# A nanobody against the tyrosine-bearing strand of a KaiB domain

One tyrosine stood out at this site. It lay on a strand of the target, a KaiB domain-containing protein from an Acidobacteriota bacterium, where the starting nanobody met both its backbone and its side chain. Every structure and binding effect described here was computed, and nothing was measured.

The target, possibly one domain of a larger protein: MLLRRILRLVHPRPAVGKTRIELVLYVSAASSHTATARRNCEALLARFDQRRVRFEVCDISRHPDRAESDGICFTPVLMKKRPLPRAYVIGDLSNTAALMDLLVSCGVDPLR

The starting nanobody, 125 residues long: DVQLVESGGGLVNPGGSLRLSCAASGRTSSDDDYGWFRQAPGKEREFVVAISGGGLINDAVSLEGRFTISRDNAKNTVYLQINSLRPEDTAVYYCASSSDLGISRREDPNAYDYWGQGTLVTVSS

Residues are numbered sequentially along each chain, without an antibody numbering scheme.

The tyrosine was the target's Y88. In the nanobody's CDR2 loop, I57 made a backbone-to-backbone hydrogen bond with it and rested against target Y88 and I90. Binder L56 lay among target A87, Y88, A98 and L102, bridging the strand and a neighboring helix. Binder D59 formed a salt bridge with target R86, which framework residue V61 also touched. From CDR3, I103 reached target S105 and E107 reached target P85.

Each variant was made from the baseline, meaning the best design so far, and compared with it. The starting nanobody was the first baseline.

## CDR2, between the strand and the helix

The first variant, G55S/L56N, was predicted to be strongly deleterious. Binder G55 had only grazed target Y88, V89 and A98, while L56 had made extensive nonpolar contact beside it. The variant had no reliable docked structure, so its contacts could not be read. Trading leucine for a polar asparagine plausibly weakened the packing, but the two mutations could not be judged separately.

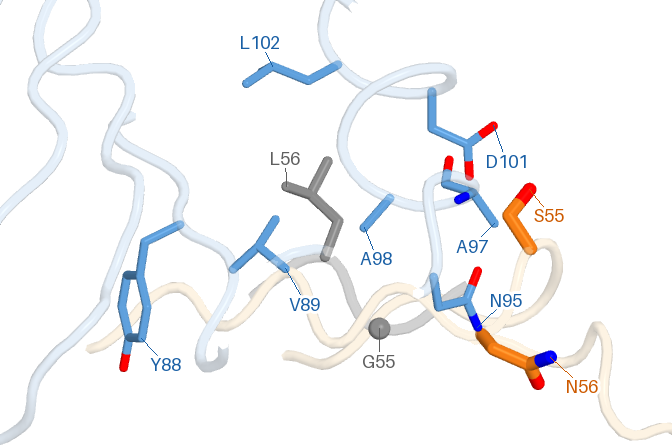
G55S/L56N laid onto the earlier pose near target Y88, A98 and L102, with old side chains in gray, new ones in orange and target residues in blue. These views use one predicted model apiece and draw its polar contacts as dashes; only those that persist from model to model count as bonds in the text.

G55I, on its own, was expected to hurt badly. Light contact with the target might look like an invitation to add a hydrophobic side chain, yet the model could no longer place the nanobody with confidence. Glycine fits tight spaces and allows backbone angles that other residues resist, and either property may have mattered here.

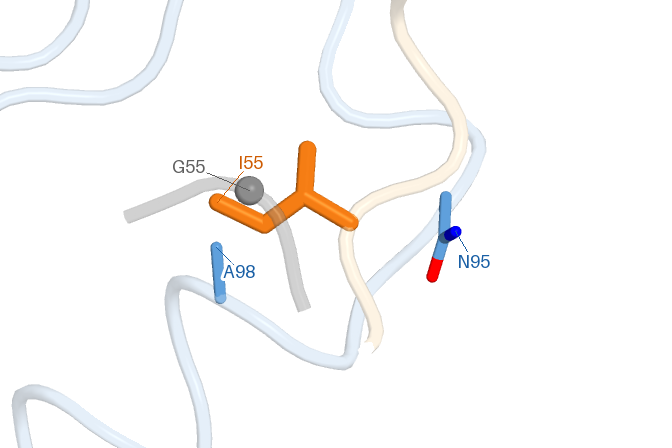
G55I superimposed on the earlier pose, beside target N95 and A98.

D59Y made the nanobody far less likely to bind, by the model. The aspartate had paired its negative charge with target R86 and also leaned on Y88. Tyrosine is larger and uncharged, so it could not preserve that salt bridge, a likely reason why no dependable pose emerged.

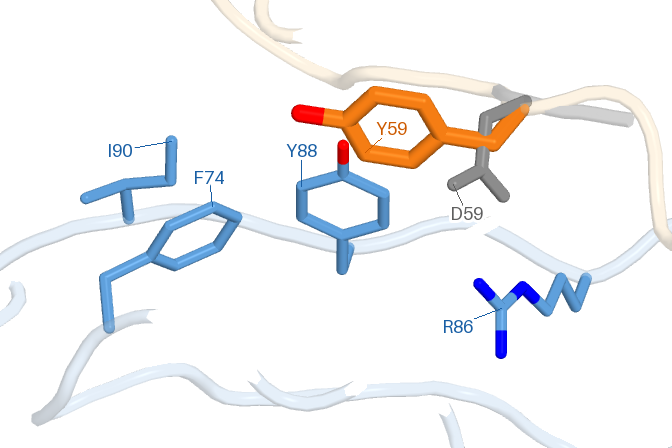
D59Y laid onto the earlier pose, with target F74, R86, Y88 and I90.

G54P was predicted to be beneficial. Where glycine had just brushed A97 and A98 on the target helix, the proline ring sat against both and reached target D101 too, although binder L56 lost its contact with A98. Proline adds a compact nonpolar surface and restricts the backbone, so it may have both filled a gap and steadied the loop. This variant became the baseline.

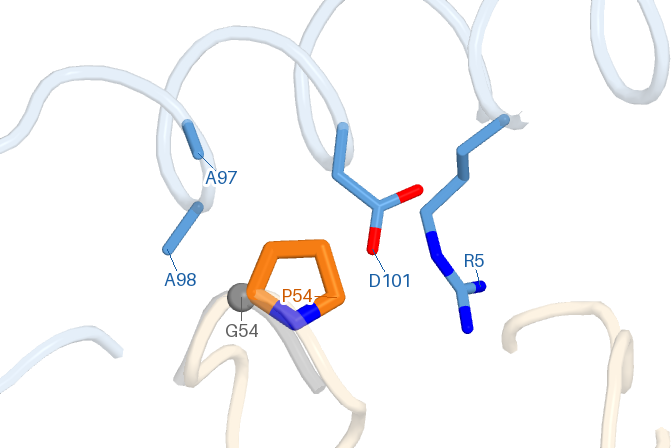
G54P near target A97, A98 and D101, with the old binder laid onto the new pose.

With P54 in place, G55N was expected to do a great deal of harm. The glycine's faint contacts with target Y88, V89 and A98 gave way to an uncertain pose. Asparagine is polar and tolerates some of the backbone shapes that glycine does, which suggested that the trouble with isoleucine went beyond its greasiness or branching.

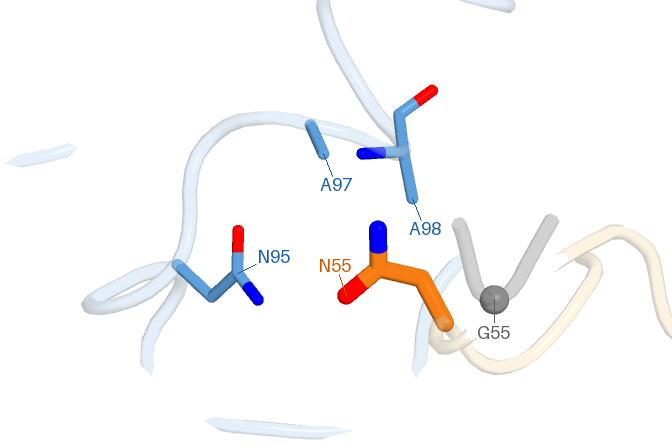
G55N overlaid on the earlier pose, next to target N95, A97 and A98.

For S52D, the prediction was a large loss of binding. The CDR2 serine had hydrogen-bonded to target D101, and its replacement put one negative carboxylate close to another. The contacts of binder P54 with target D101 and of binder E107 with target P85 also disappeared. Repulsion probably unsettled the interface beyond the mutated residue.

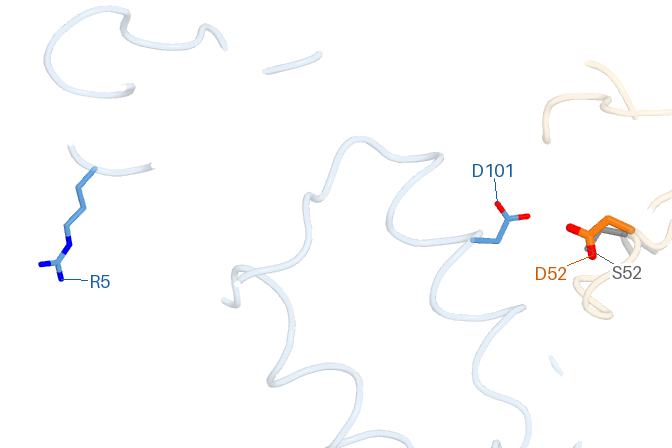
S52D with target R5 and D101.

G55L was also predicted to be highly deleterious. Leucine branches farther from the backbone than isoleucine does, but here too a glycine lying lightly against the strand and helix was exchanged for a design with no trustworthy pose.

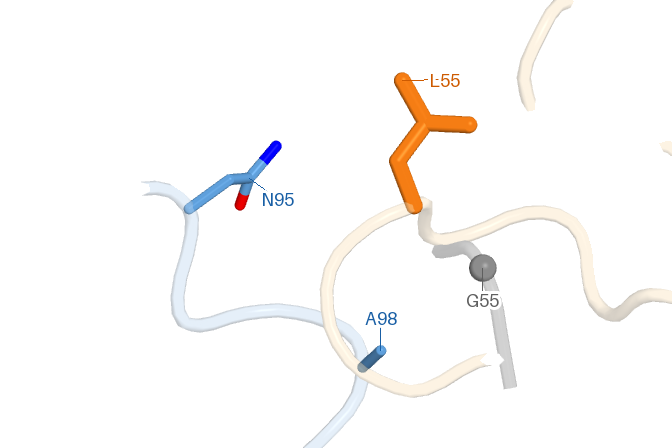
G55L laid onto the earlier pose, near target N95 and A98.

## Around the rim and along the strand

D108E, in CDR3, was predicted to be neutral. Neither the aspartate nor the glutamate kept up any contact with the target. Lengthening the side chain by one carbon while keeping its charge apparently changed little, and the baseline retained D108.

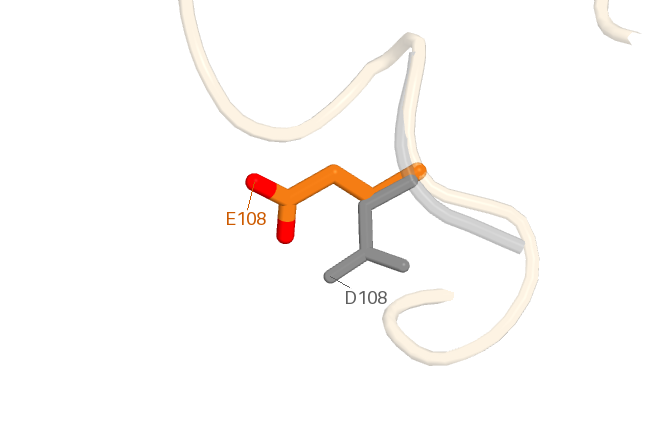
D108E, with no target residue close enough to be drawn.

Back in CDR2, G55R/L56V was expected to hurt severely. It put a long, charged side chain at the glycine position and shortened the leucine that had lain against target A87, Y88 and L102. The model found no convincing arrangement for the complex. Since other changes to G55 had done as much alone, this revealed little about valine at 56.

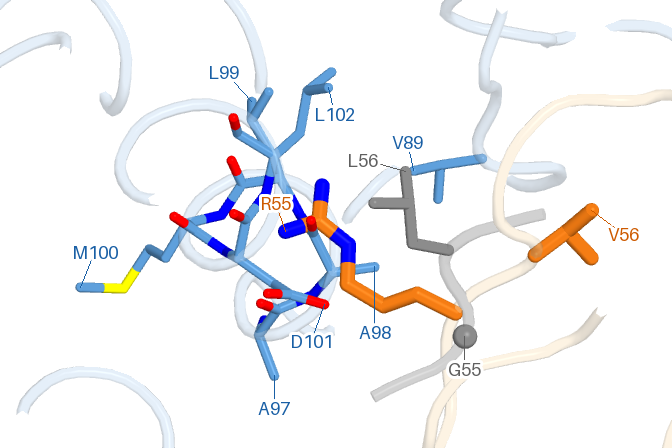
G55R/L56V superimposed on the earlier pose, with target residues including V89, A98, D101 and L102.

G53D left the nanobody less likely to bind, by the model. This CDR2 glycine had no lasting target contact, whereas the aspartate gained a salt bridge with R5, near the target's N terminus. That gain does not explain the decline. The loop may have paid for losing a flexible glycine, or for carrying more negative charge toward an acidic part of the target.

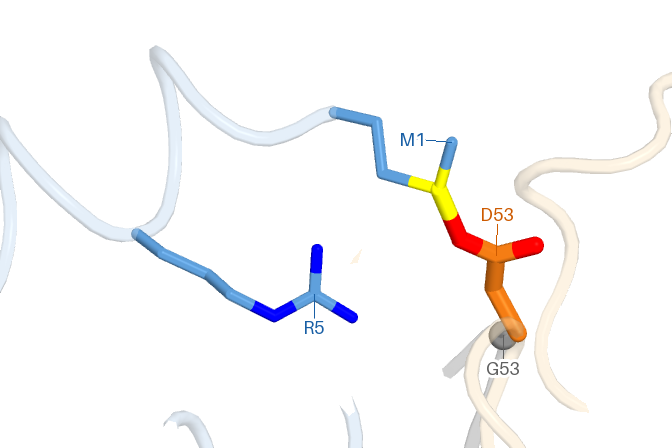
G53D with target M1 and R5.

## CDR3 and the charge on the helix

D100R was expected to help. The binder's aspartate had formed a salt bridge with target R8, and the arginine formed one with target D101 instead. Reversing the charge thus exchanged a partner near the N terminus for one on the helix that CDR2 already held, which may have reinforced the main interface. The baseline now carried G54P/D100R.

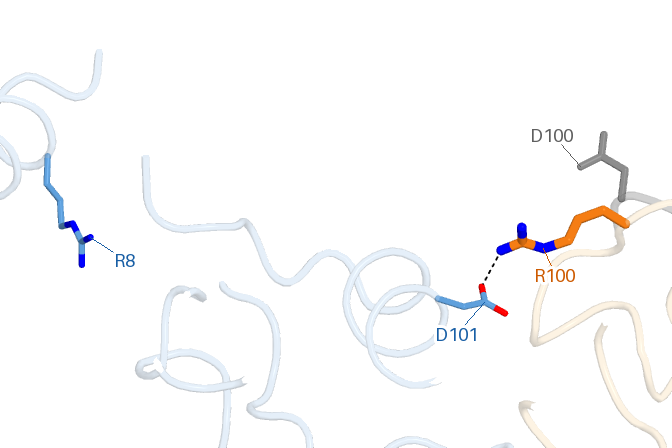
D100R with target R8 and D101.

R100N was predicted to weaken binding. The shorter, neutral asparagine lost the salt bridge to target D101 and found no stable contact in its place. This suggested that arginine contributed something of its own, through charge or reach, beyond removing the original aspartate. R100 stayed.

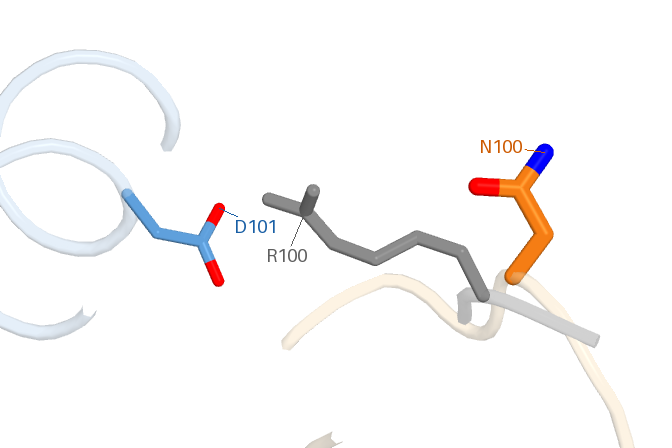
R100N beside target D101.

## The strand contacts and their CDR3 neighbors

With G55M, predicted binding fell sharply. Methionine is unbranched and flexible, often able to adapt to an awkward space. Even so, substituting it for the glycine beside target Y88, V89 and A98 left the complex without a well-defined pose.

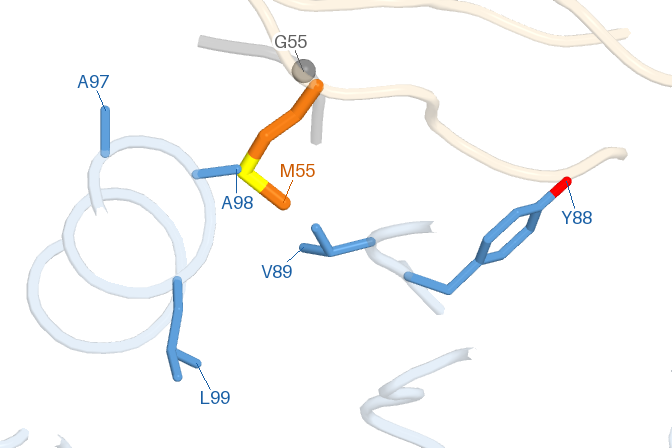
G55M laid onto the earlier pose, with target residues including Y88, V89 and A98.

G55L/E107Y was much less likely to bind, according to the model. Binder E107 had rested on target P85, and aromatic rings often stack well on proline, but there was no reliable structure in which to check this. G55L alone had already been strongly unfavorable, so the tyrosine's own effect remained unknown.

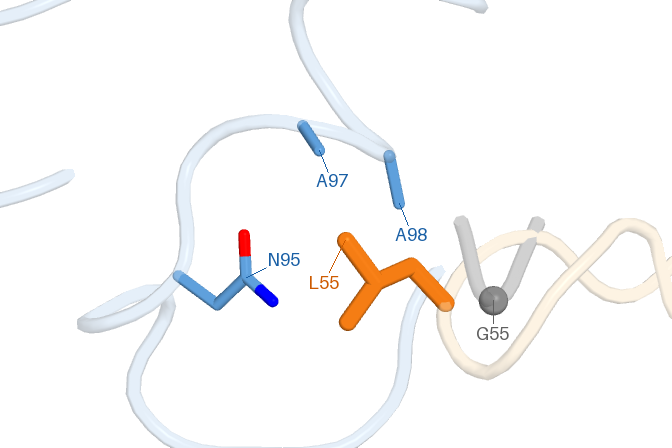
The G55L mutation of G55L/E107Y overlaid on the earlier pose, near target N95, A97 and A98.

L56R/I103K was predicted to be very damaging. In the baseline, binder L56 contacted target A87, Y88 and L102, while binder I103 contacted A87 and S105. With both made positively charged, the model could not settle on a pose. Burying charges against this largely nonpolar patch would probably be costly, even with target D101 nearby, though neither mutation could be singled out.

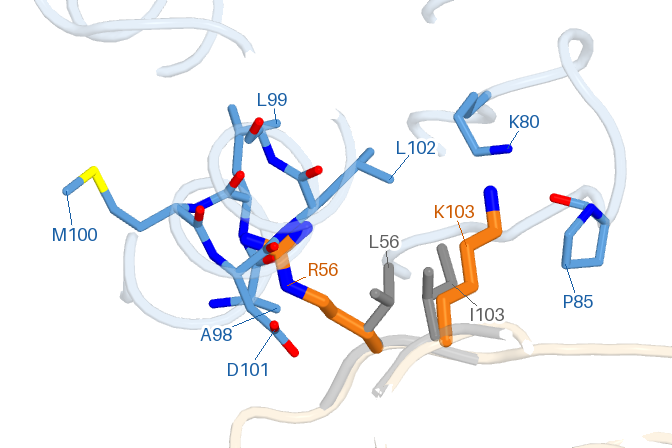
L56R/I103K laid onto the earlier pose, with target residues including K80, P85, D101 and L102.

D59Y, tried on the G54P/D100R baseline, was again expected to hurt greatly. This time its contacts could be read: the tyrosine lay against target M79, R86 and Y88, but the salt bridge to R86 was gone, as was the contact between binder I103 and target A87. The added aromatic packing seemed a poor substitute for the charge pair.

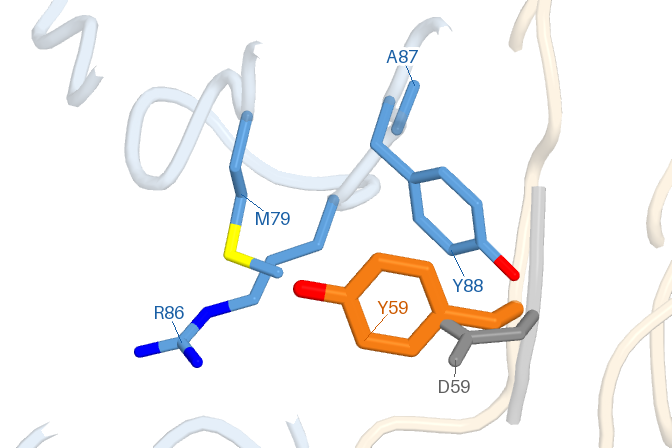
D59Y among target M79, R86, A87 and Y88.

## The outer CDR3 and the CDR2 turn

S104D/D113R was predicted to be beneficial. Binder position 104 only skimmed target P85 as either serine or aspartate, and position 113 had no persistent target contact before or after. The salt bridge from binder R100 to target D101 was even lost. The contacts do not account for the improvement; a shift in CDR3 shape is one possibility, and neither mutation was tested alone. Both joined the baseline.

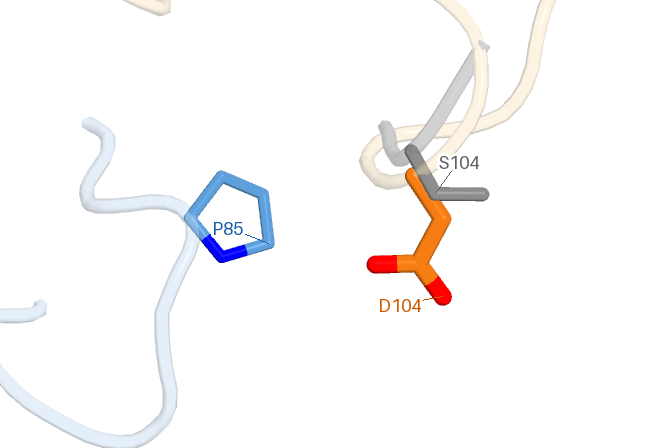
The S104D mutation of S104D/D113R, beside target P85.

S99E/N110G was expected to make little difference. Both CDR3 positions lacked regular contact with the target, before and after mutation, which fitted the flat result. The pair was not carried forward.

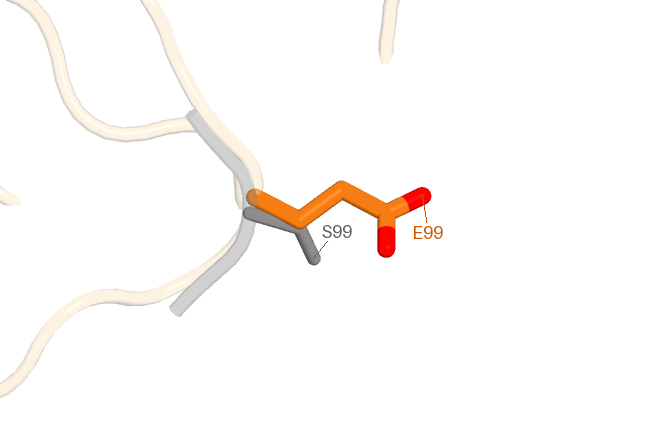
The S99E mutation of S99E/N110G, with no target residue near enough to be drawn.

On this newer baseline, G55L was once more predicted to be strongly deleterious. The glycine had made only glancing contact with target Y88 and A98, and the leucine variant could not be positioned reliably. The changes in CDR3 had evidently not relaxed the constraint in CDR2.

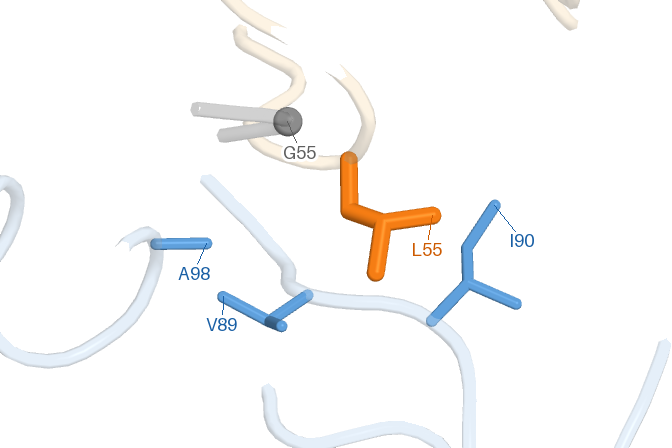
G55L near target V89, I90 and A98.

## The whole interface

The best design was G54P/D100R/S104D/D113R, predicted to be far more likely to bind than the starting nanobody, with a confidently modelled interface.

Its sequence: DVQLVESGGGLVNPGGSLRLSCAASGRTSSDDDYGWFRQAPGKEREFVVAISGPGLINDAVSLEGRFTISRDNAKNTVYLQINSLRPEDTAVYYCASSSRLGIDRREDPNAYRYWGQGTLVTVSS

It kept the original strand contacts, and binder P54 lay against target A97 and D101. Two unmutated binder residues also took part: framework T68 touched target F74, and R106 in CDR3 now supplied the salt bridge to target D101.

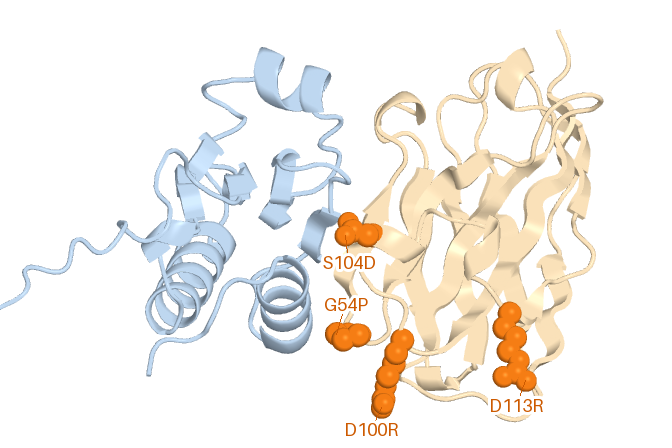
The whole final complex, with the target in pale blue, the binder in pale orange and side chains that differ from the start as orange spheres.

## What this target wants

The predictions favored a binder anchored on the target's Y88 strand. Binder I57 supplied the backbone hydrogen bond and nonpolar contact with Y88 and I90, while L56 and I103 covered the patch around target A87, L102 and S105. Hydrophobic side chains look suitable at all three, although I57 was never mutated and the other two were changed only alongside a second mutation.

In CDR2, the model preferred proline at 54, against the helix, and glycine at 55, where every variant carrying a replacement fared far worse. It also preferred glycine to aspartate at 53, despite the salt bridge on offer.

The target's charges called for complementary partners: aspartate at binder 59 for R86, and a serine at 52 plus a CDR3 arginine for D101. Arginine was favored at binder 100, though R106 held that salt bridge in the end, and S104D/D113R was favored as a pair for unclear reasons. The predictions argued against adding a side chain at 55, placing an acid next to target D101, charging the nonpolar patch, or giving up the R86 salt bridge for aromatic bulk.